The target is gamma-glutamylcyclotransferase from a Bacillota bacterium.

Target sequence: MLRKYYLAYGSNLNLEQMKKRCHSFKVIDTINLQGYRLVYKGSEDNYAYLTIEKCENSYVPLALFSISLFDTIALDNYEGYPFFYSKKYFTVDIEGKEKDAFLYVMNNDNDYHIPLDEYVEICKKGYKDFNFDEAILDKAYSDTCKNIKKLELKR

Starting nanobody sequence: QVQLVESGGGLVQAGGSLRLSCVVSGSTFAFLTMGWYRQAPGKQRELVAAIYFYGGTEYVDSVKGRFTISKDNAKKTVYLQMNSLKPEDTADYFCNLKDRLYPGEEVWGQGTQVTVSS

Co-folded model of the target and the binder:
């Protein structure tokens, strides 16, 4: 039986939401992705969503899911793959064996924007579901604001 | 409590234009994937145009270049601009939404009639 391994860092951490999207997922582990940070990007304010970008001395907590091929198709549709998000692959250790796992990363044609409060609350519940440090989400928001201000000051 | 109210249908001569509107209430508009569907008498309902939560659009081949779907986030409204109308565009037009955050929930409007006379 073919399984895919999926790394979640955003709204799919919310297990209530994940159950609606995927019917056969299993939580395998949690890991920290070193050298990346969370930010919000999108087309405009209130249409921004989480993504990751490289950032020295930062990390992003991830949940590792095992999902079916059909669940992968459902997630691809939900995420707007490949037009809105692309897939990035990482090697993870599962029971002593190296496996490829993917996460969704937003395509480069989006800018920093402020997310809708409801989206942030969905992601915060996901953090609670996995006992992740919610300060990381607060920092993602503040880092996004800082980058918006930087762009406004450029000439 | 999510409601969709369509408007803008009517009778128009071939070659003319109409703009359909779909106003959303009771939901967070930013997370919605929305579409326009149409149903002619005796036929199955078909997708005409969709606008995804991220702003991407999709059209059925028969309307490409003639119809444009768009949104106004402040008014929580999705539009279908229909140009170069043909008699075969005659149908009931329905607005539909699917909330990205609450998958499996789908809401339909009551529809607005478009009649294109030759």

Every structure and binding outcome described here is computed rather than measured.

## Variant 1: F53→Y and Y102→R

Would swapping the starting nanobody for the F53→Y, Y102→R variant improve our hit? No, it is predicted to be a lateral change.

In CDR2, F53 rests against the target's Y49, E79 and F84. Tyrosine keeps the contacts with Y49 and F84 but loses E79. In CDR3, Y102 only grazes the target, and arginine finds no lasting partner. The retained ring at 53 may explain why little changes. The starting design remains the parent, the best so far and the base for the next mutation.

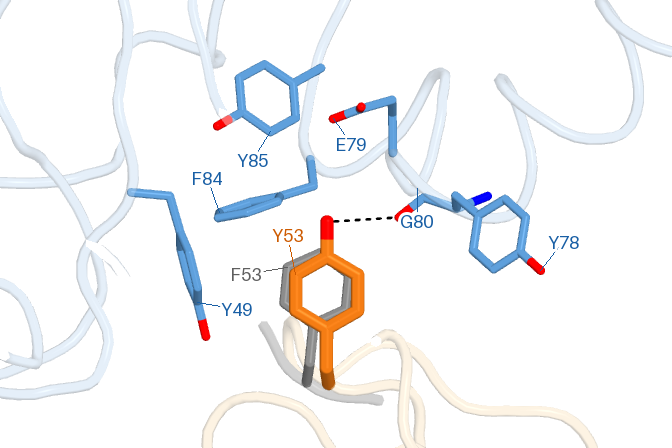
F53→Y, with the old side chain in gray, the new one in orange and target residues, including Y49, E79 and F84, in blue. These views use one predicted model apiece and draw its polar contacts as dashes; a bond that most other predictions lack is treated as absent in the text.

## Variant 2: F53→A

Is the F53→A variant an improvement over the parent? No, it is a predicted step backward.

Alanine cuts the ring back to a methyl group, and the nanobody can no longer be placed reliably on the target. Lost packing against the target's aromatic Y49 and F84 is a likely cause.

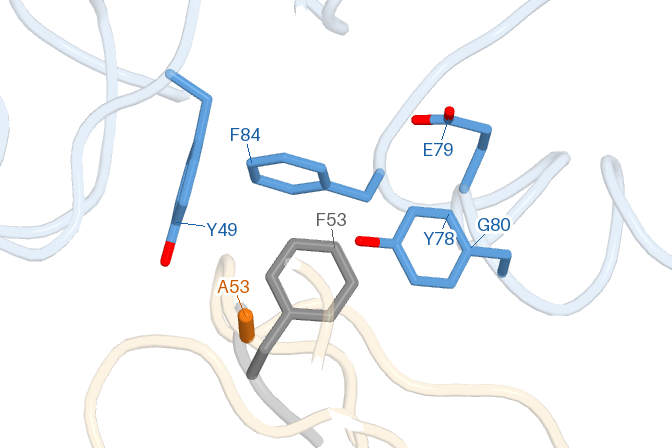
F53→A beside target Y49, E79 and F84.

## Variant 3: T28→H and F53→G

Is this binder improved by T28→H with F53→G? It appears not; predicted binding worsens.

In the parent, T28 of CDR1 touches target L116 and hydrogen-bonds to target E118. Histidine adds bulk there, while glycine removes the side chain at 53. The resulting pose is uncertain, and this pair alone cannot show which mutation is responsible.

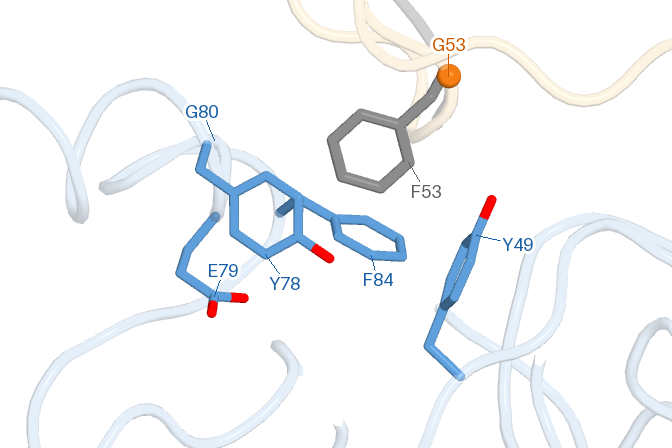
F53→G beside target Y49, E79 and F84.

## Variant 4: T28→S

Is it correct to say that T28→S outperforms the parent? No; computed performance is on par.

Serine keeps threonine's hydroxyl but lacks its methyl, and it only brushes the target's L116 and E118. Both contacts fade at no evident cost, suggesting that neither contributes much.

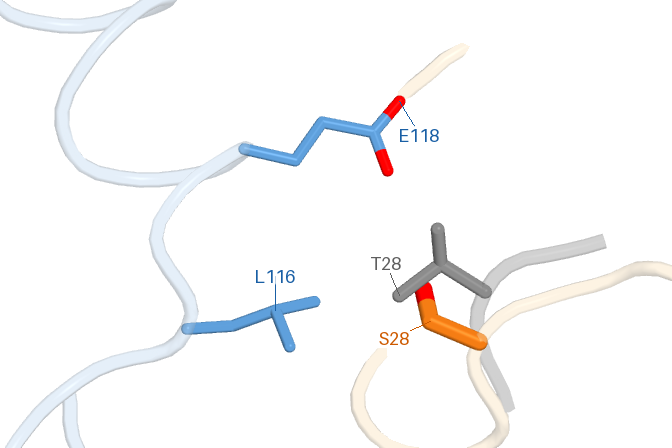
T28→S near target L116 and E118.

## Variant 5: P103→I

Would trading the parent for P103→I give a better binder? No, the prediction is a setback.

P103 in CDR3 lies against target K20. With isoleucine, no dependable pose emerges. Proline's ring restricts the backbone, so it may hold the loop in a shape that suits this surface.

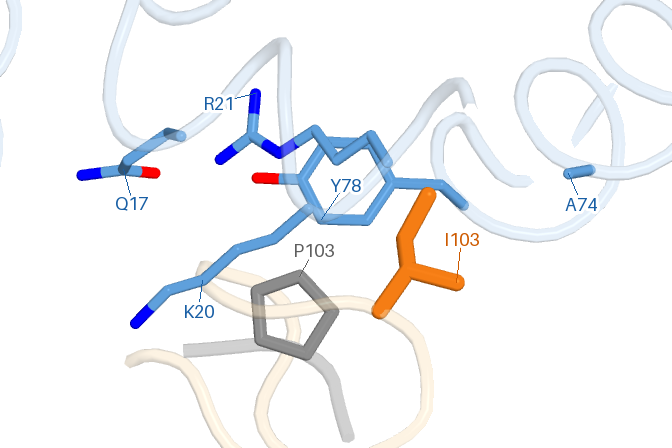
P103→I near target Q17, K20, R21 and Y78.

## Variant 6: F53→L

Does F53→L improve on the parent? No, modelled binding takes a step back.

Leucine is hydrophobic but lacks the flat face that phenylalanine offers the target's Y49 and F84. The binder's placement becomes doubtful, which suggests that hydrophobicity alone is insufficient here.

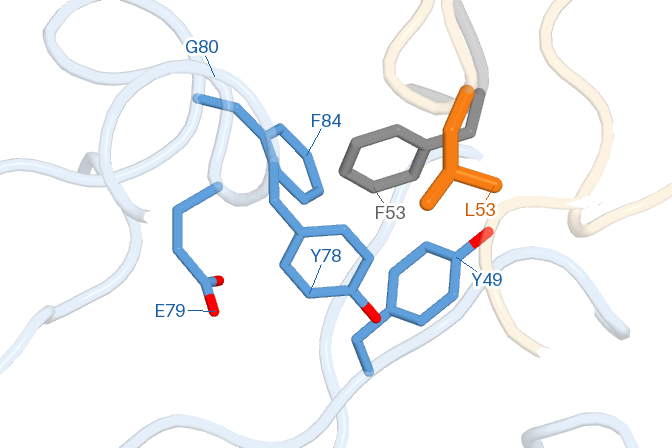
F53→L beside target Y49, E79 and F84.

## Variant 7: P103→L

Is the nanobody improved by P103→L? Apparently not; it is expected to bind worse.

The model cannot settle on a pose, so whether leucine preserves proline's contact with target K20 is unknown. Leucine and isoleucine branch differently yet both fall short, pointing to a role for proline's compact, constrained shape.

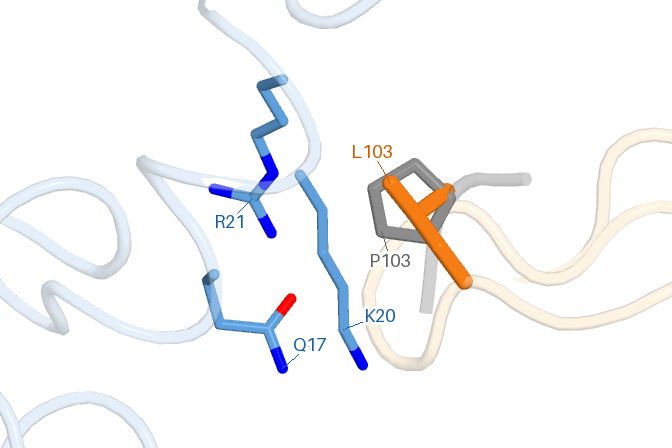
P103→L near target Q17, K20 and R21.

## Variant 8: R100→M

Can we say that R100→M outperforms the parent? No; the two are predicted to be level.

R100 in CDR3 packs against the target's Y49 and Y78, makes a backbone hydrogen bond with Y78 and forms a salt bridge with E79. Neutral methionine keeps the Y78 packing, loses the rest and gains a backbone hydrogen bond with target R21. The salt bridge therefore seems replaceable.

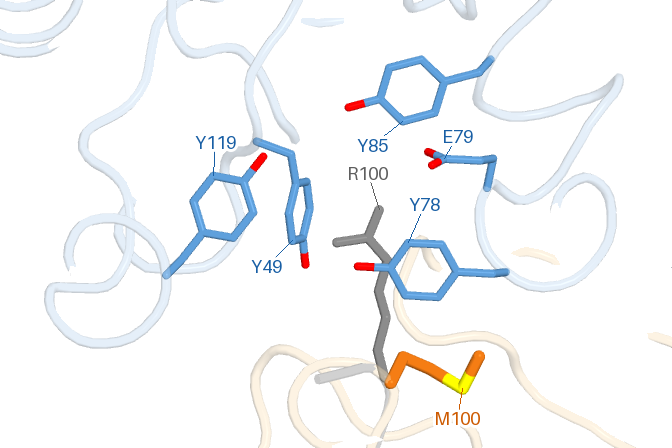
R100→M near target Y49, Y78 and E79.

## Variant 9: F53→G

Would replacing the parent with F53→G alone improve our hit? No, it is a computed setback.

Glycine has nothing to lay against the target's Y49, E79 and F84, and it may loosen CDR2. The pose is again unreliable. This mutation could account for the loss in variant 3, leaving the effect of T28→H unknown.

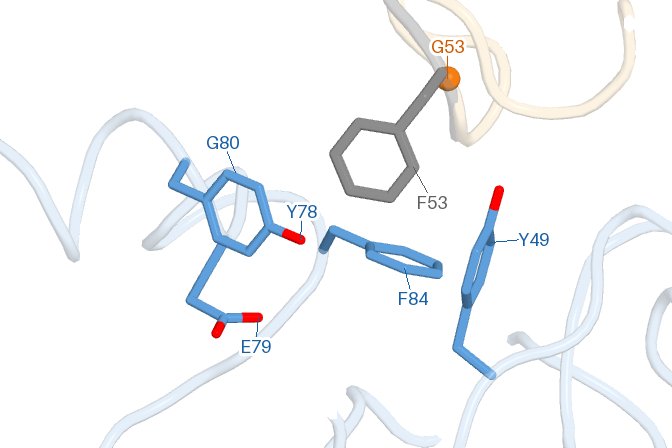
F53→G laid onto the earlier design's pose, beside target Y49, E79 and F84.

## Variant 10: F53→W

Is F53→W an improvement over the parent? Yes, a large predicted improvement.

Tryptophan meets the same target residues as phenylalanine: Y49, E79 and F84. Its broader indole ring probably covers them more fully, consistent with tyrosine holding level and the smaller, nonaromatic residues losing ground. Elsewhere, binder F31 gains contact with target E118, while binder R100 loses its packing against target Y49. This variant becomes the parent.

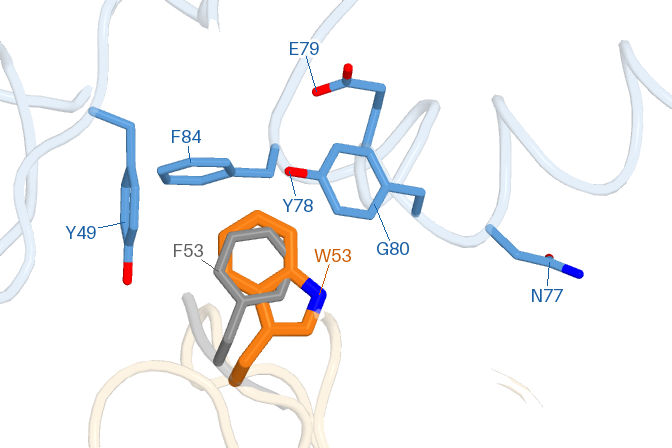
F53→W beside target Y49, E79 and F84.

## Variant 11: F29→M

Is this binder improved by F29→M? It appears so; predicted binding strengthens.

F29 in CDR1 scarcely reaches target Y47, whereas methionine packs against it, perhaps because a flexible chain can fit where a rigid ring cannot. Neighboring T28 leans on target L116 and gives up its hydrogen bond to target E118. M29 joins W53 in the parent.

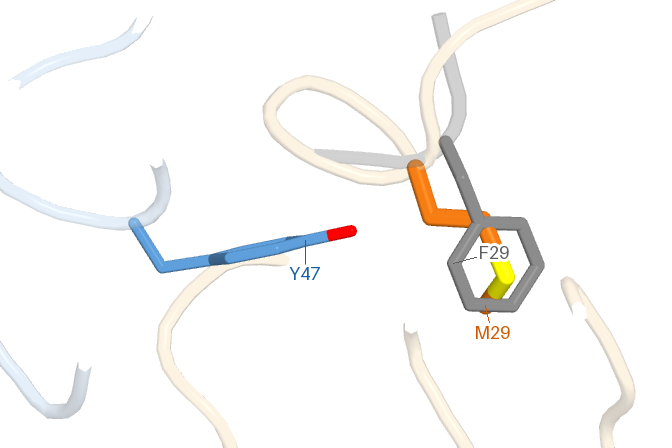
F29→M beside target Y47.

## Variant 12: A30→I

Is it correct that A30→I outperforms the parent? No; it is predicted to underperform by a wide margin.

A30 in CDR1 sits against target Y47 and makes a backbone hydrogen bond with target Y49. Isoleucine keeps that bond but packs instead against the target's L116, E118 and Y119, and the pose shifts. Binder W53 gains contacts with target Y78, but binder M29 leaves target Y47, and binder T28 and F31 leave target L116. The added bulk appears to dislodge its CDR1 neighbors, so alanine stays.

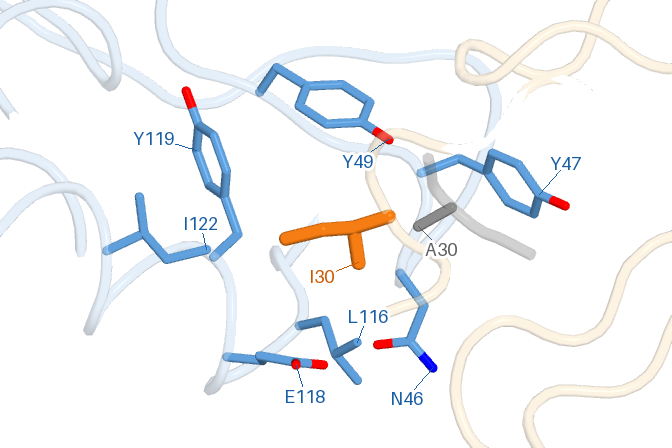
A30→I among target Y47, Y49, L116, E118 and Y119.

## Variant 13: Y52→K and R100→K

Would swapping the parent for the Y52→K, R100→K variant improve our hit? Yes, the prediction is an improvement.

Position 52 in CDR2 has no stable target contact before or after. At 100, lysine retains arginine's packing against target Y78 and its hydrogen bond to that residue's backbone, but loses the salt bridge to target E79. These contacts do not explain the gain, and neither mutation can be credited alone. Both are carried forward.

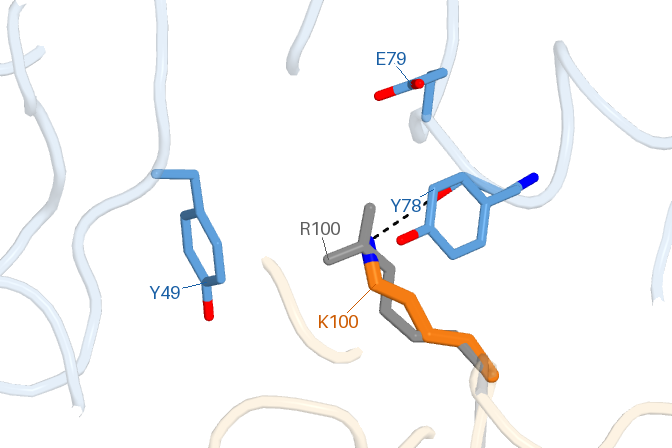
R100→K near target Y49, Y78 and E79.

## Variant 14: Y102→K

Is the Y102→K variant better than the parent at binding the target? No, it is modelled as on par.

Y102 skims target K20, and lysine makes no persistent contact. As with the earlier arginine, there seems to be little to lose at this position. The parent keeps tyrosine.

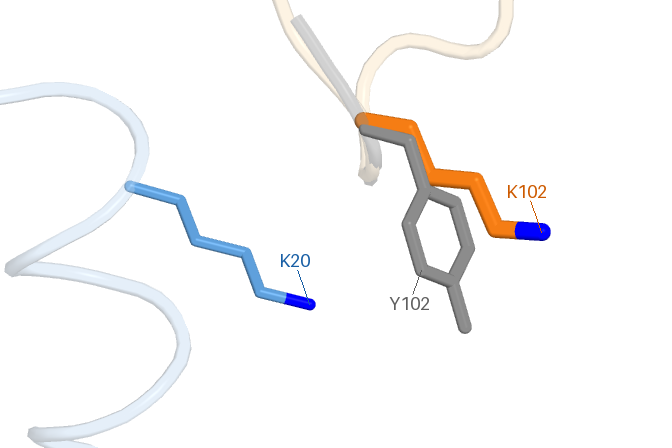
Y102→K near target K20.

## Variant 15: M29→F

Is the binder improved by the reversion M29→F? It appears not; predicted binding worsens sharply.

Phenylalanine again makes only glancing contact with target Y47, where methionine packs. Binder T28 recovers its hydrogen bond to target E118 without making up the loss. The Y47 packing thus appears to matter more than that bond, and M29 stays.

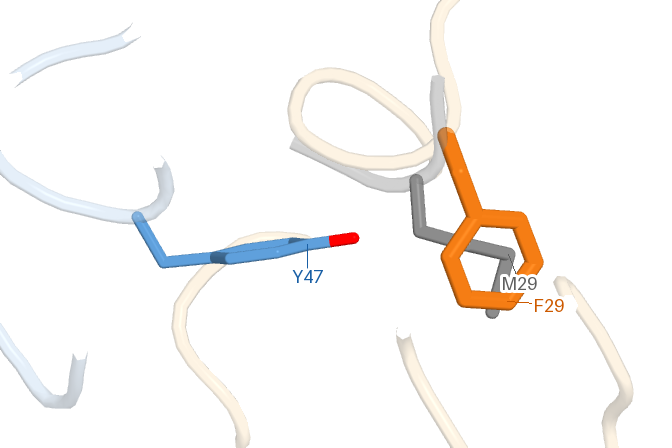
M29→F beside target Y47.

## Variant 16: T33→N

Is it fair to say that T33→N outperforms the parent? Yes; it is predicted to bind better.

Neither threonine nor asparagine at this CDR1 position steadily touches the target, so the contacts offer no explanation. An indirect effect on loop shape is possible. N33 is kept.

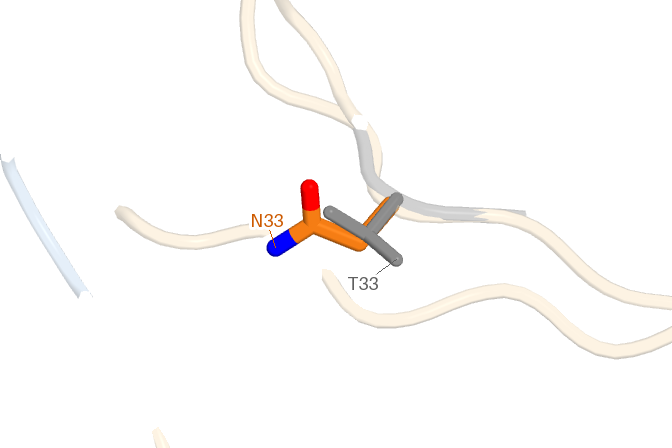
T33→N, with no target residue close enough to be drawn.

## The resulting design

Variant 16 is the best overall. It carries F29→M, T33→N, Y52→K, F53→W and R100→K, has a confidently modelled interface and is predicted to bind far better than the starting nanobody.

Final sequence: QVQLVESGGGLVQAGGSLRLSCVVSGSTMAFLNMGWYRQAPGKQRELVAAIKWYGGTEYVDSVKGRFTISKDNAKKTVYLQMNSLKPEDTADYFCNLKDKLYPGEEVWGQGTQVTVSS

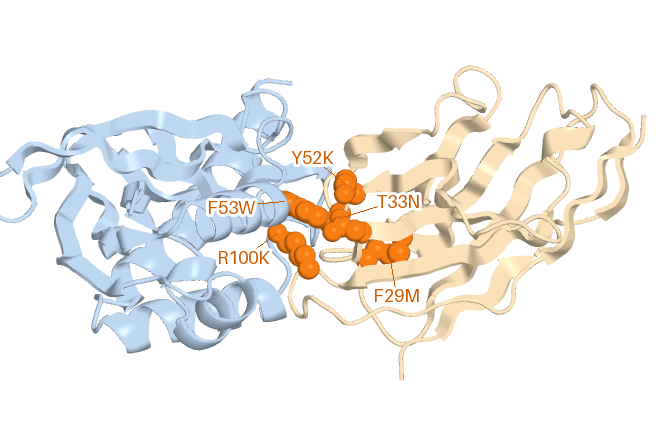
The final complex, with the target in pale blue, the binder in pale orange and side chains that differ from the start as orange spheres.

The predictions favor close packing against the target's aromatic residues. That means a large aromatic side chain at binder position 53, preferably tryptophan, against target Y49 and F84, with flexible methionine at 29 and small alanine at 30 against target Y47. In CDR3, they favor proline at 103 beside target K20 and a long side chain at 100 against target Y78, with no salt bridge required.

Binder positions 28 and 102 tolerate some change, while N33 and the K52/K100 pair help for reasons the contacts do not reveal. The binder's F31, Y54, N73 and L101 also form part of the interface, but their preferences are untested. The predictions argue against small or aliphatic residues at 53, phenylalanine at 29, isoleucine's bulk at 30, and leucine or isoleucine at 103.